Scientist: The target is Transposase IS200-like domain-containing protein: MENLNEPIQVIYYIVFVTRYKRAIFADKEATDLVKSALSNTQEKGILQINSLDIGDCYINLVCNCEPSKSPNQIVSILKRASYQAILKKMPSLNSLWARNVILRTFPISSNELDDFLMTIKRRG

The starting minibinder is: GPALAAPLPGLPPPEPGIWYIRVRPDPEIRIPVLRFDDKRVALAWVEHRPEYMEKEDREAALKALRQ

Colleague: Every structure and every effect on binding here comes from computation rather than experiment.

Scientist: The first trial is L34S, in the binder's second strand, where leucine rests against target T105. Is predicted binding lower or higher afterward?

Colleague: Much lower, so the starting design remains the incumbent, our best so far. The variant has no reliable bound arrangement. Serine may be too small and polar to supply leucine's packing.

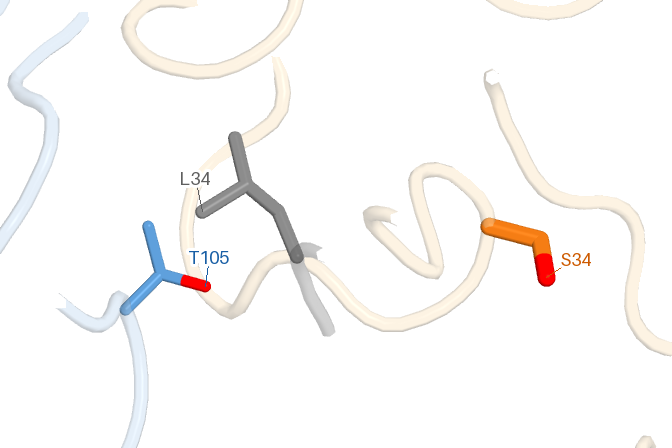
L34S is overlaid on the earlier design's pose near target T105, with the old side chain gray, the new one orange and the target blue. Dashes in these pictures mark polar contacts in a single prediction; the text follows the consensus of the predictions, so the two can differ.

Scientist: Binder R40, in the first helix, touches target I8. Binder R49, in a loop, hydrogen-bonds to the target backbone at P67 and K69 and touches S70. Is the R40F and R49E variant predicted to bind more strongly than the incumbent?

Colleague: No, far more weakly, and it cannot be placed with confidence. Losing two positive charges and adding a negative one might matter, since glutamate cannot donate hydrogen bonds to backbone carbonyls, but neither replacement is isolated.

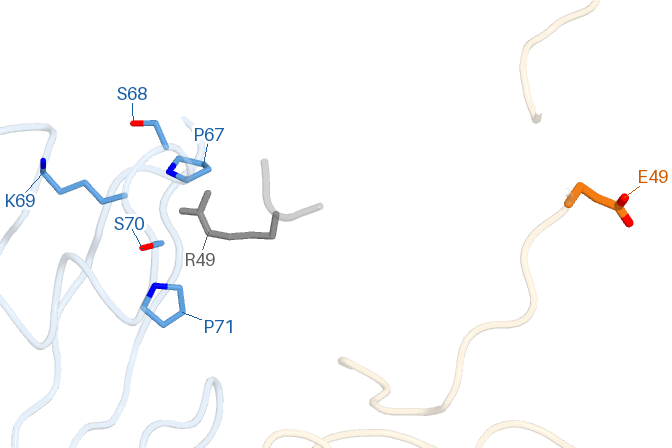
R49E is overlaid on the earlier pose beside target P67, S68, K69, S70 and P71.

Scientist: Binder F36 lies against target T105, while the binder's loop residue Y52 covers target S70 and P71 and hydrogen-bonds to N72's backbone and side chain. Hypothetically, would F36V with Y52N make binding worse or better?

Colleague: Far worse in the prediction, with no dependable docking. Removing two aromatic rings probably costs substantial packing, though their shares cannot be separated.

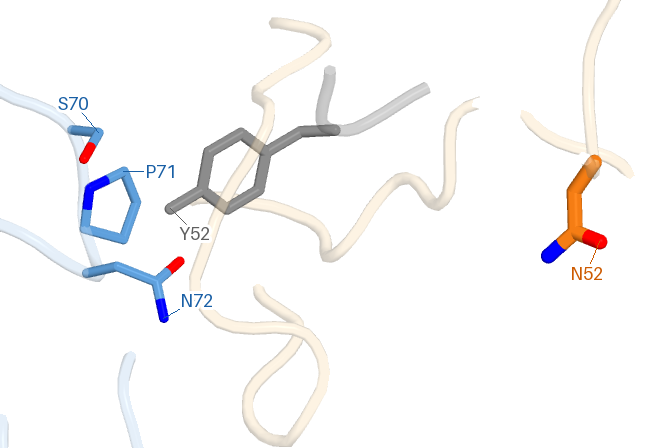
Y52N is overlaid on the earlier pose beside target S70, P71 and N72.

Scientist: Y52W alone puts a larger ring where tyrosine meets target S70, P71 and N72. Can I order it without expecting to lose binding?

Colleague: No, predicted binding drops. Tryptophan touches all three and hydrogen-bonds to S70, but the bonds to N72 disappear. Binder I29 also loses target N72, and binder R30 loses its bonds to target V101 and R104. Tyrosine's shape and hydroxyl may suit this spot better.

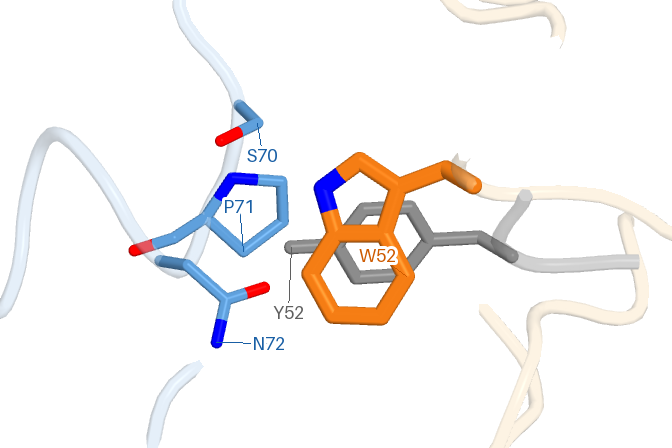
Y52W is shown with target S70, P71 and N72.

Scientist: Binder D26, in a loop, hydrogen-bonds to target N72. Binder R35, in the second strand, touches target F106 and bonds through its backbone to T105. Would swapping the incumbent for the D26E and R35N variant be expected to improve our hit?

Colleague: No, a predicted setback. Binder N35 keeps both contacts, but E26 only grazes target N72. Binder R30 loses its backbone bonds, binder I31 leaves target P71, and binder I31 and L34 meet target R104. The loop may shift, through either replacement.

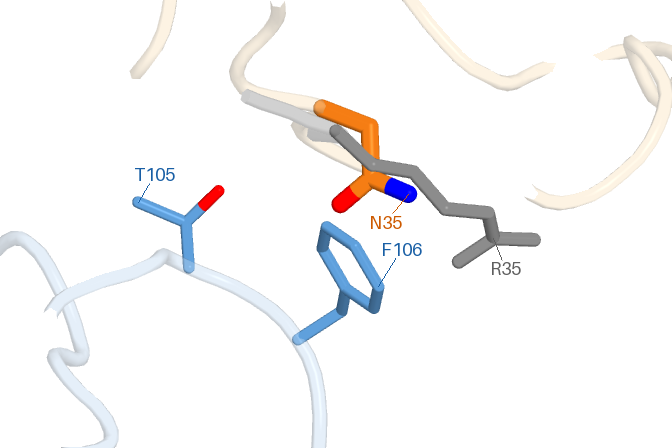
R35N is shown with target T105 and F106.

Scientist: Binder V46, in the first helix, has no lasting target contact. If V46L went in, would the modelled complex be more or less stable?

Colleague: Less stable, as modelled. Leucine has no lasting contact either, while binder I29 loses target L103 and binder R30 loses its bond to target R104. Direct contacts don't explain this; the extra bulk might disturb the binder's own packing.

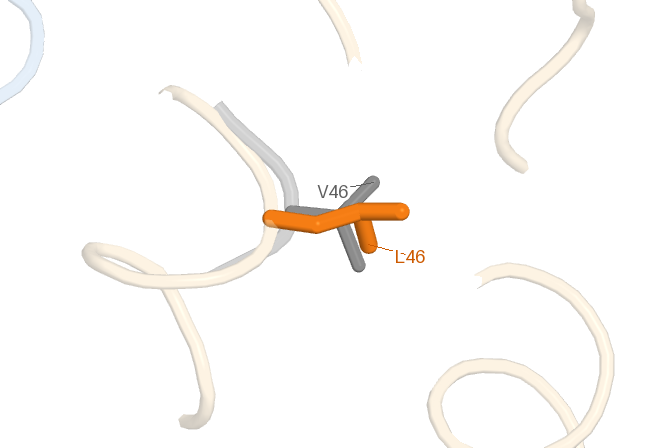
V46L is shown with no target residue close enough to draw.

Scientist: In the same helix, binder W45 rests on target V10 and hydrogen-bonds to Y12. Is predicted binding lower or higher after W45T?

Colleague: Much lower, and no trustworthy complex emerges. Tryptophan offers a broad nonpolar face and a hydrogen-bond donor together, and threonine is probably too short to reach either partner.

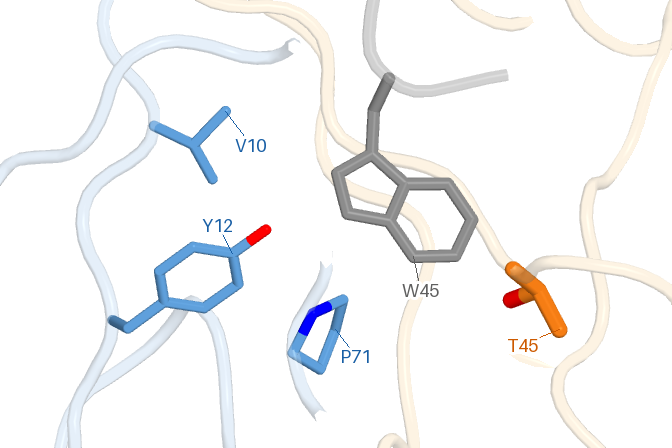
W45T is overlaid on the earlier pose beside target V10, Y12 and P71.

Scientist: The binder's loop residue I29 nestles among target P71, N72, V75 and L103, and binder Y52 bonds to that same N72. Is I29V with Y52W a stronger predicted binder than the incumbent?

Colleague: No, weaker in the prediction. Valine trades those contacts for target V101, and tryptophan touches target P71 and N72 without hydrogen bonds. The shorter valine may fill the patch poorly, but Y52W is unfavorable alone, so valine's share is uncertain.

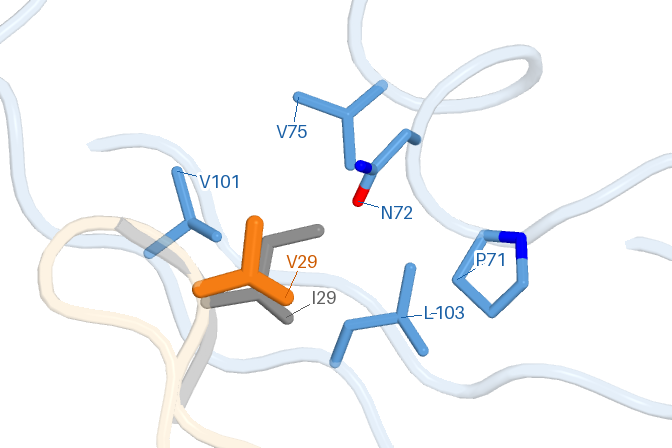
I29V is shown with target P71, N72, V75, V101 and L103.

Scientist: Binder V33, in the second strand, just brushes target F106. Hypothetically, would V33I make binding worse or better?

Colleague: Neither, by the prediction, so the starting design stays. Isoleucine also just brushes F106, and its extra carbon seems to find little to cover.

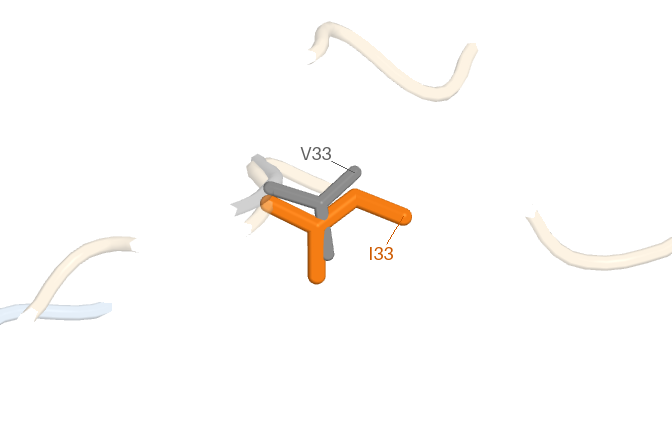
V33I is shown with no target residue within drawing range.

Scientist: The binder's helical A44 sits against target I8 and P67, and binder Y52 hydrogen-bonds to target N72. Can I order A44L with Y52F without expecting to lose binding?

Colleague: No, binding is predicted to fall. Leucine keeps alanine's partners, and phenylalanine touches target S70, P71 and N72 without the hydrogen bonds. Together with Y52W, this suggests the hydroxyl matters, although A44L could contribute.

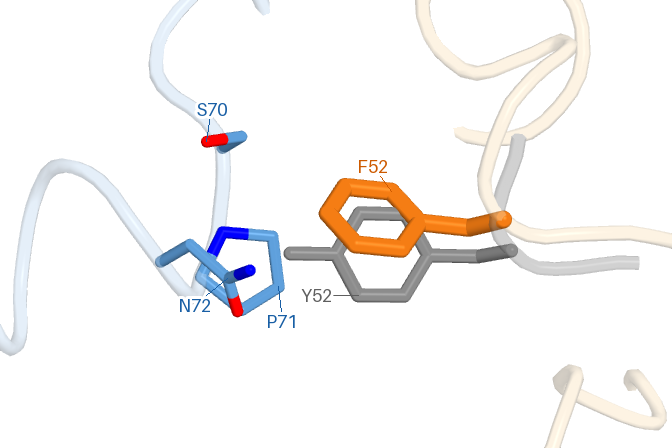
Y52F is shown with target S70, P71 and N72.

Scientist: Binder R49 bonds to the backbone of target P67 and K69 and touches S70. Would swapping the incumbent for the R49F variant be expected to improve our hit?

Colleague: Yes, a predicted improvement, and R49F is carried forward. The ring lies across target P67, S68, K69 and S70. Broad packing apparently outweighs arginine's hydrogen bonds, which must compete with water. Binder R30's backbone bond to target R104 disappears here too, so that loss alone is unlikely to explain the earlier setbacks.

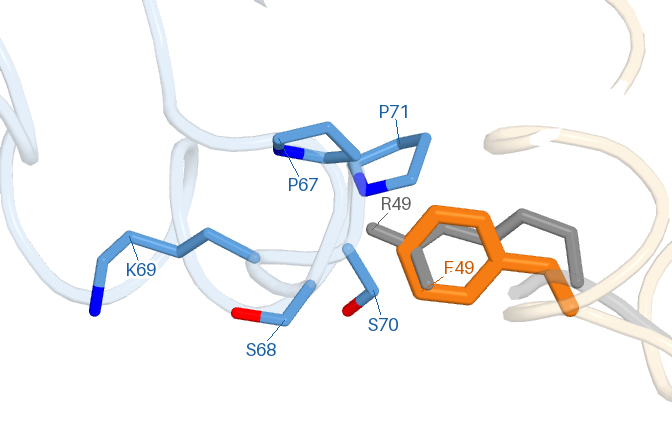
R49F is shown with target P67, S68, K69, S70 and P71.

Scientist: The binder's loop residue P27 skims target R99 and N100. If P27D went in, would the modelled complex be more or less stable?

Colleague: About equally stable in the model, so proline stays. Aspartate forms a salt bridge with R99, and its backbone bonds to N100. The cost of shedding water or losing proline's rigidity may cancel those gains.

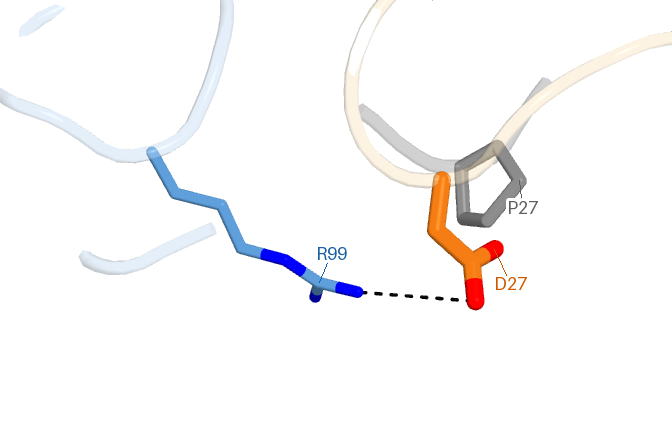
P27D is shown with target R99.

Scientist: Binder D37, in a loop, makes no consistent target contact. Is predicted binding lower or higher after D37E?

Colleague: Neither; the prediction is essentially the same, and the incumbent stands. Glutamate keeps the charge and likewise finds no regular partner, which probably explains the tie.

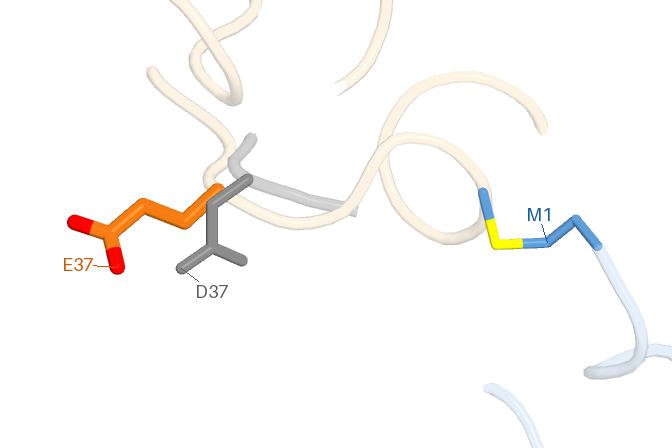
D37E is shown with target M1.

Scientist: In this incumbent, binder E28 leans on target R99 and pairs backbones with V101, while binder L34 touches target T105. Is E28T with L34Y predicted to bind more strongly?

Colleague: No, far more weakly. Threonine keeps the backbone bond but loses R99. Tyrosine touches target R104 and T105, and binder I31 moves from target P71 to R104. The loop may sit less well, but either replacement could be responsible.

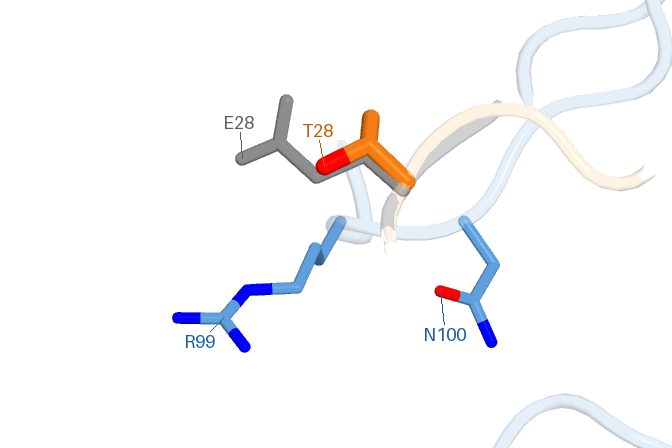
E28T is shown with target R99 and N100.

Scientist: E28R reverses the charge of that same binder loop residue beside target R99 and V101. Hypothetically, would it make binding worse or better?

Colleague: Worse, as predicted. Arginine only grazes target N72 and R99, and the backbone bond to V101 is gone. A positive side chain plausibly sits poorly near target R99 and K79, the latter being glutamate's salt-bridge partner in the starting design.

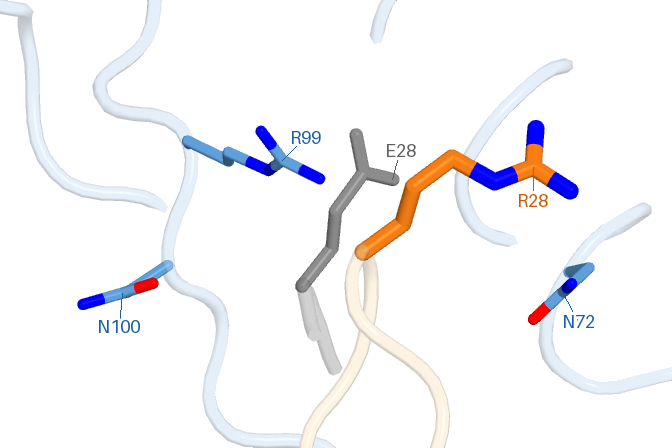
E28R is shown with target N72, R99 and N100.

Scientist: The binder's loop residues L4 and P32 have no persistent target contacts. Can I order L4A with P32A without expecting to lose binding?

Colleague: Yes, predicted binding improves, and both join R49F in the incumbent. Neither alanine steadily touches the target, although binder L34 gains target R104. The contacts don't really explain the gain. Removing proline might let the loop settle differently, but neither replacement can take sole credit.

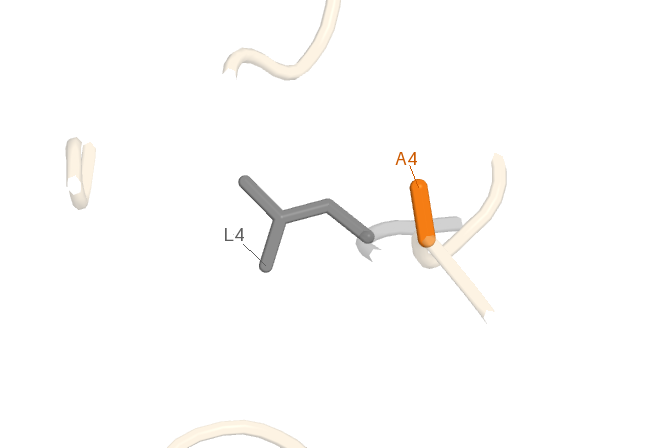
L4A is shown with no target residue near enough to draw.

Scientist: Binder E28 now forms a salt bridge with target K79, alongside its R99 and V101 contacts. Binder R35 still meets target T105 and F106. Would swapping the incumbent for the E28R and R35Q variant be expected to improve our hit?

Colleague: No, a large predicted setback. Glutamine preserves the contacts at position 35, but binder R28 loses the salt bridge and backbone bond, merely skimming target R99, N100 and V101. Charge reversal probably contributes, given E28R alone, though R35Q may add to the loss.

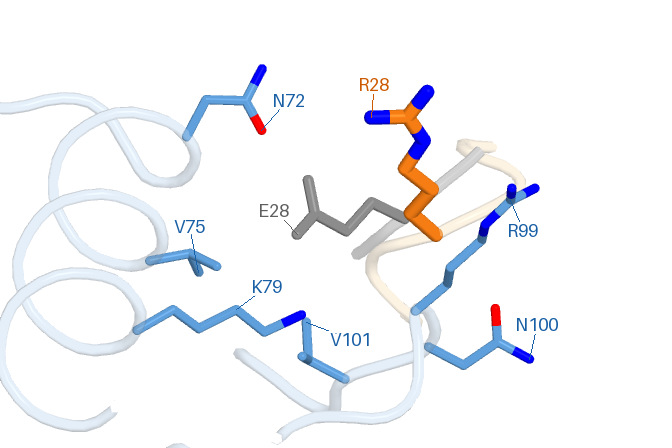
E28R is shown with target N72, V75, K79, R99, N100 and V101.

Scientist: The binder's loop residue R30 currently pairs backbones with target V101 and touches F116. If R30N went in, would the modelled complex be more or less stable?

Colleague: More stable in the model, so R30N joins the incumbent. Asparagine pairs backbones with target V101 and L103, and bonds to R104 through both backbone and side chain. Binder I31's backbone also bonds to R104. Contact with target F116 goes, binder L34 leaves target R104, and binder R40 loses a bond to target N3. A short, neutral side chain probably lets the loop lie closer along the target strand without repelling R104.

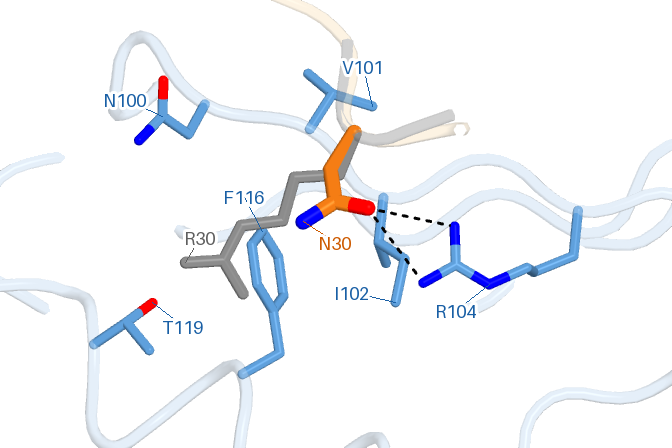
R30N is shown with target N100, V101, I102, R104, F116 and T119.

Scientist: Binder D26 now only brushes target N72, and binder L34 rests on target T105. Is predicted binding lower or higher after D26F with L34Y?

Colleague: Much lower, so neither is kept. Phenylalanine reaches target P71 and tyrosine retains T105, but binder I29 loses target N72, and binder N30 loses its backbone bonds to target L103 and R104. The added bulk may pry the loop away. Both trials containing L34Y fare very poorly, though neither isolates it.

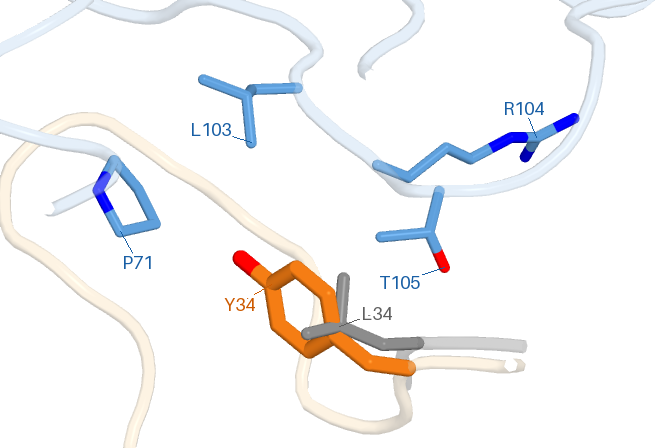
L34Y is shown with target P71, L103, R104 and T105.

Scientist: Which design is best overall?

Colleague: The one carrying L4A, R30N, P32A and R49F, which has a confidently modelled interface and is predicted to bind far better than the start: GPAAAAPLPGLPPPEPGIWYIRVRPDPEINIAVLRFDDKRVALAWVEHFPEYMEKEDREAALKALRQ

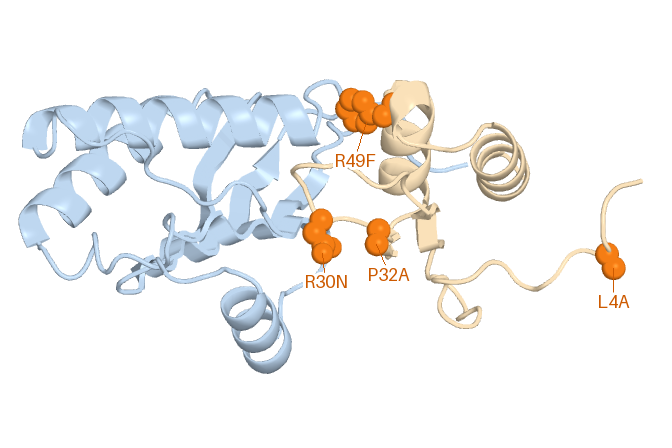
The whole final complex is shown with the target pale blue, the binder pale orange and the side chains that differ from the start as orange spheres.

Scientist: What does this target want from a binder?

Colleague: The predictions favor a binder loop that pairs its backbone with the target strand from V101 to R104. In that loop, they favor acidic E28 facing target K79, small polar N30 bonding to target R104, and nonpolar I29 and I31 covering target P71 and L103. Binder L34, R35 and F36 continue the interface along target T105 and F106.

They also favor aromatic rings: binder F49 across target P67 to P71, binder Y52 with its hydroxyl near target S70 and N72, and binder W45 against target V10 and Y12. Binder V41, A44 and H48 add packing around target I8 and P67, though no trial isolates them.

They disfavor shrinking binder L34 or W45, making position 28 positive, replacing Y52 or enlarging V46, and they warrant caution about tyrosine at 34. An added salt bridge at the rim need not improve predicted binding, while replacements with no direct target contact can move it either way.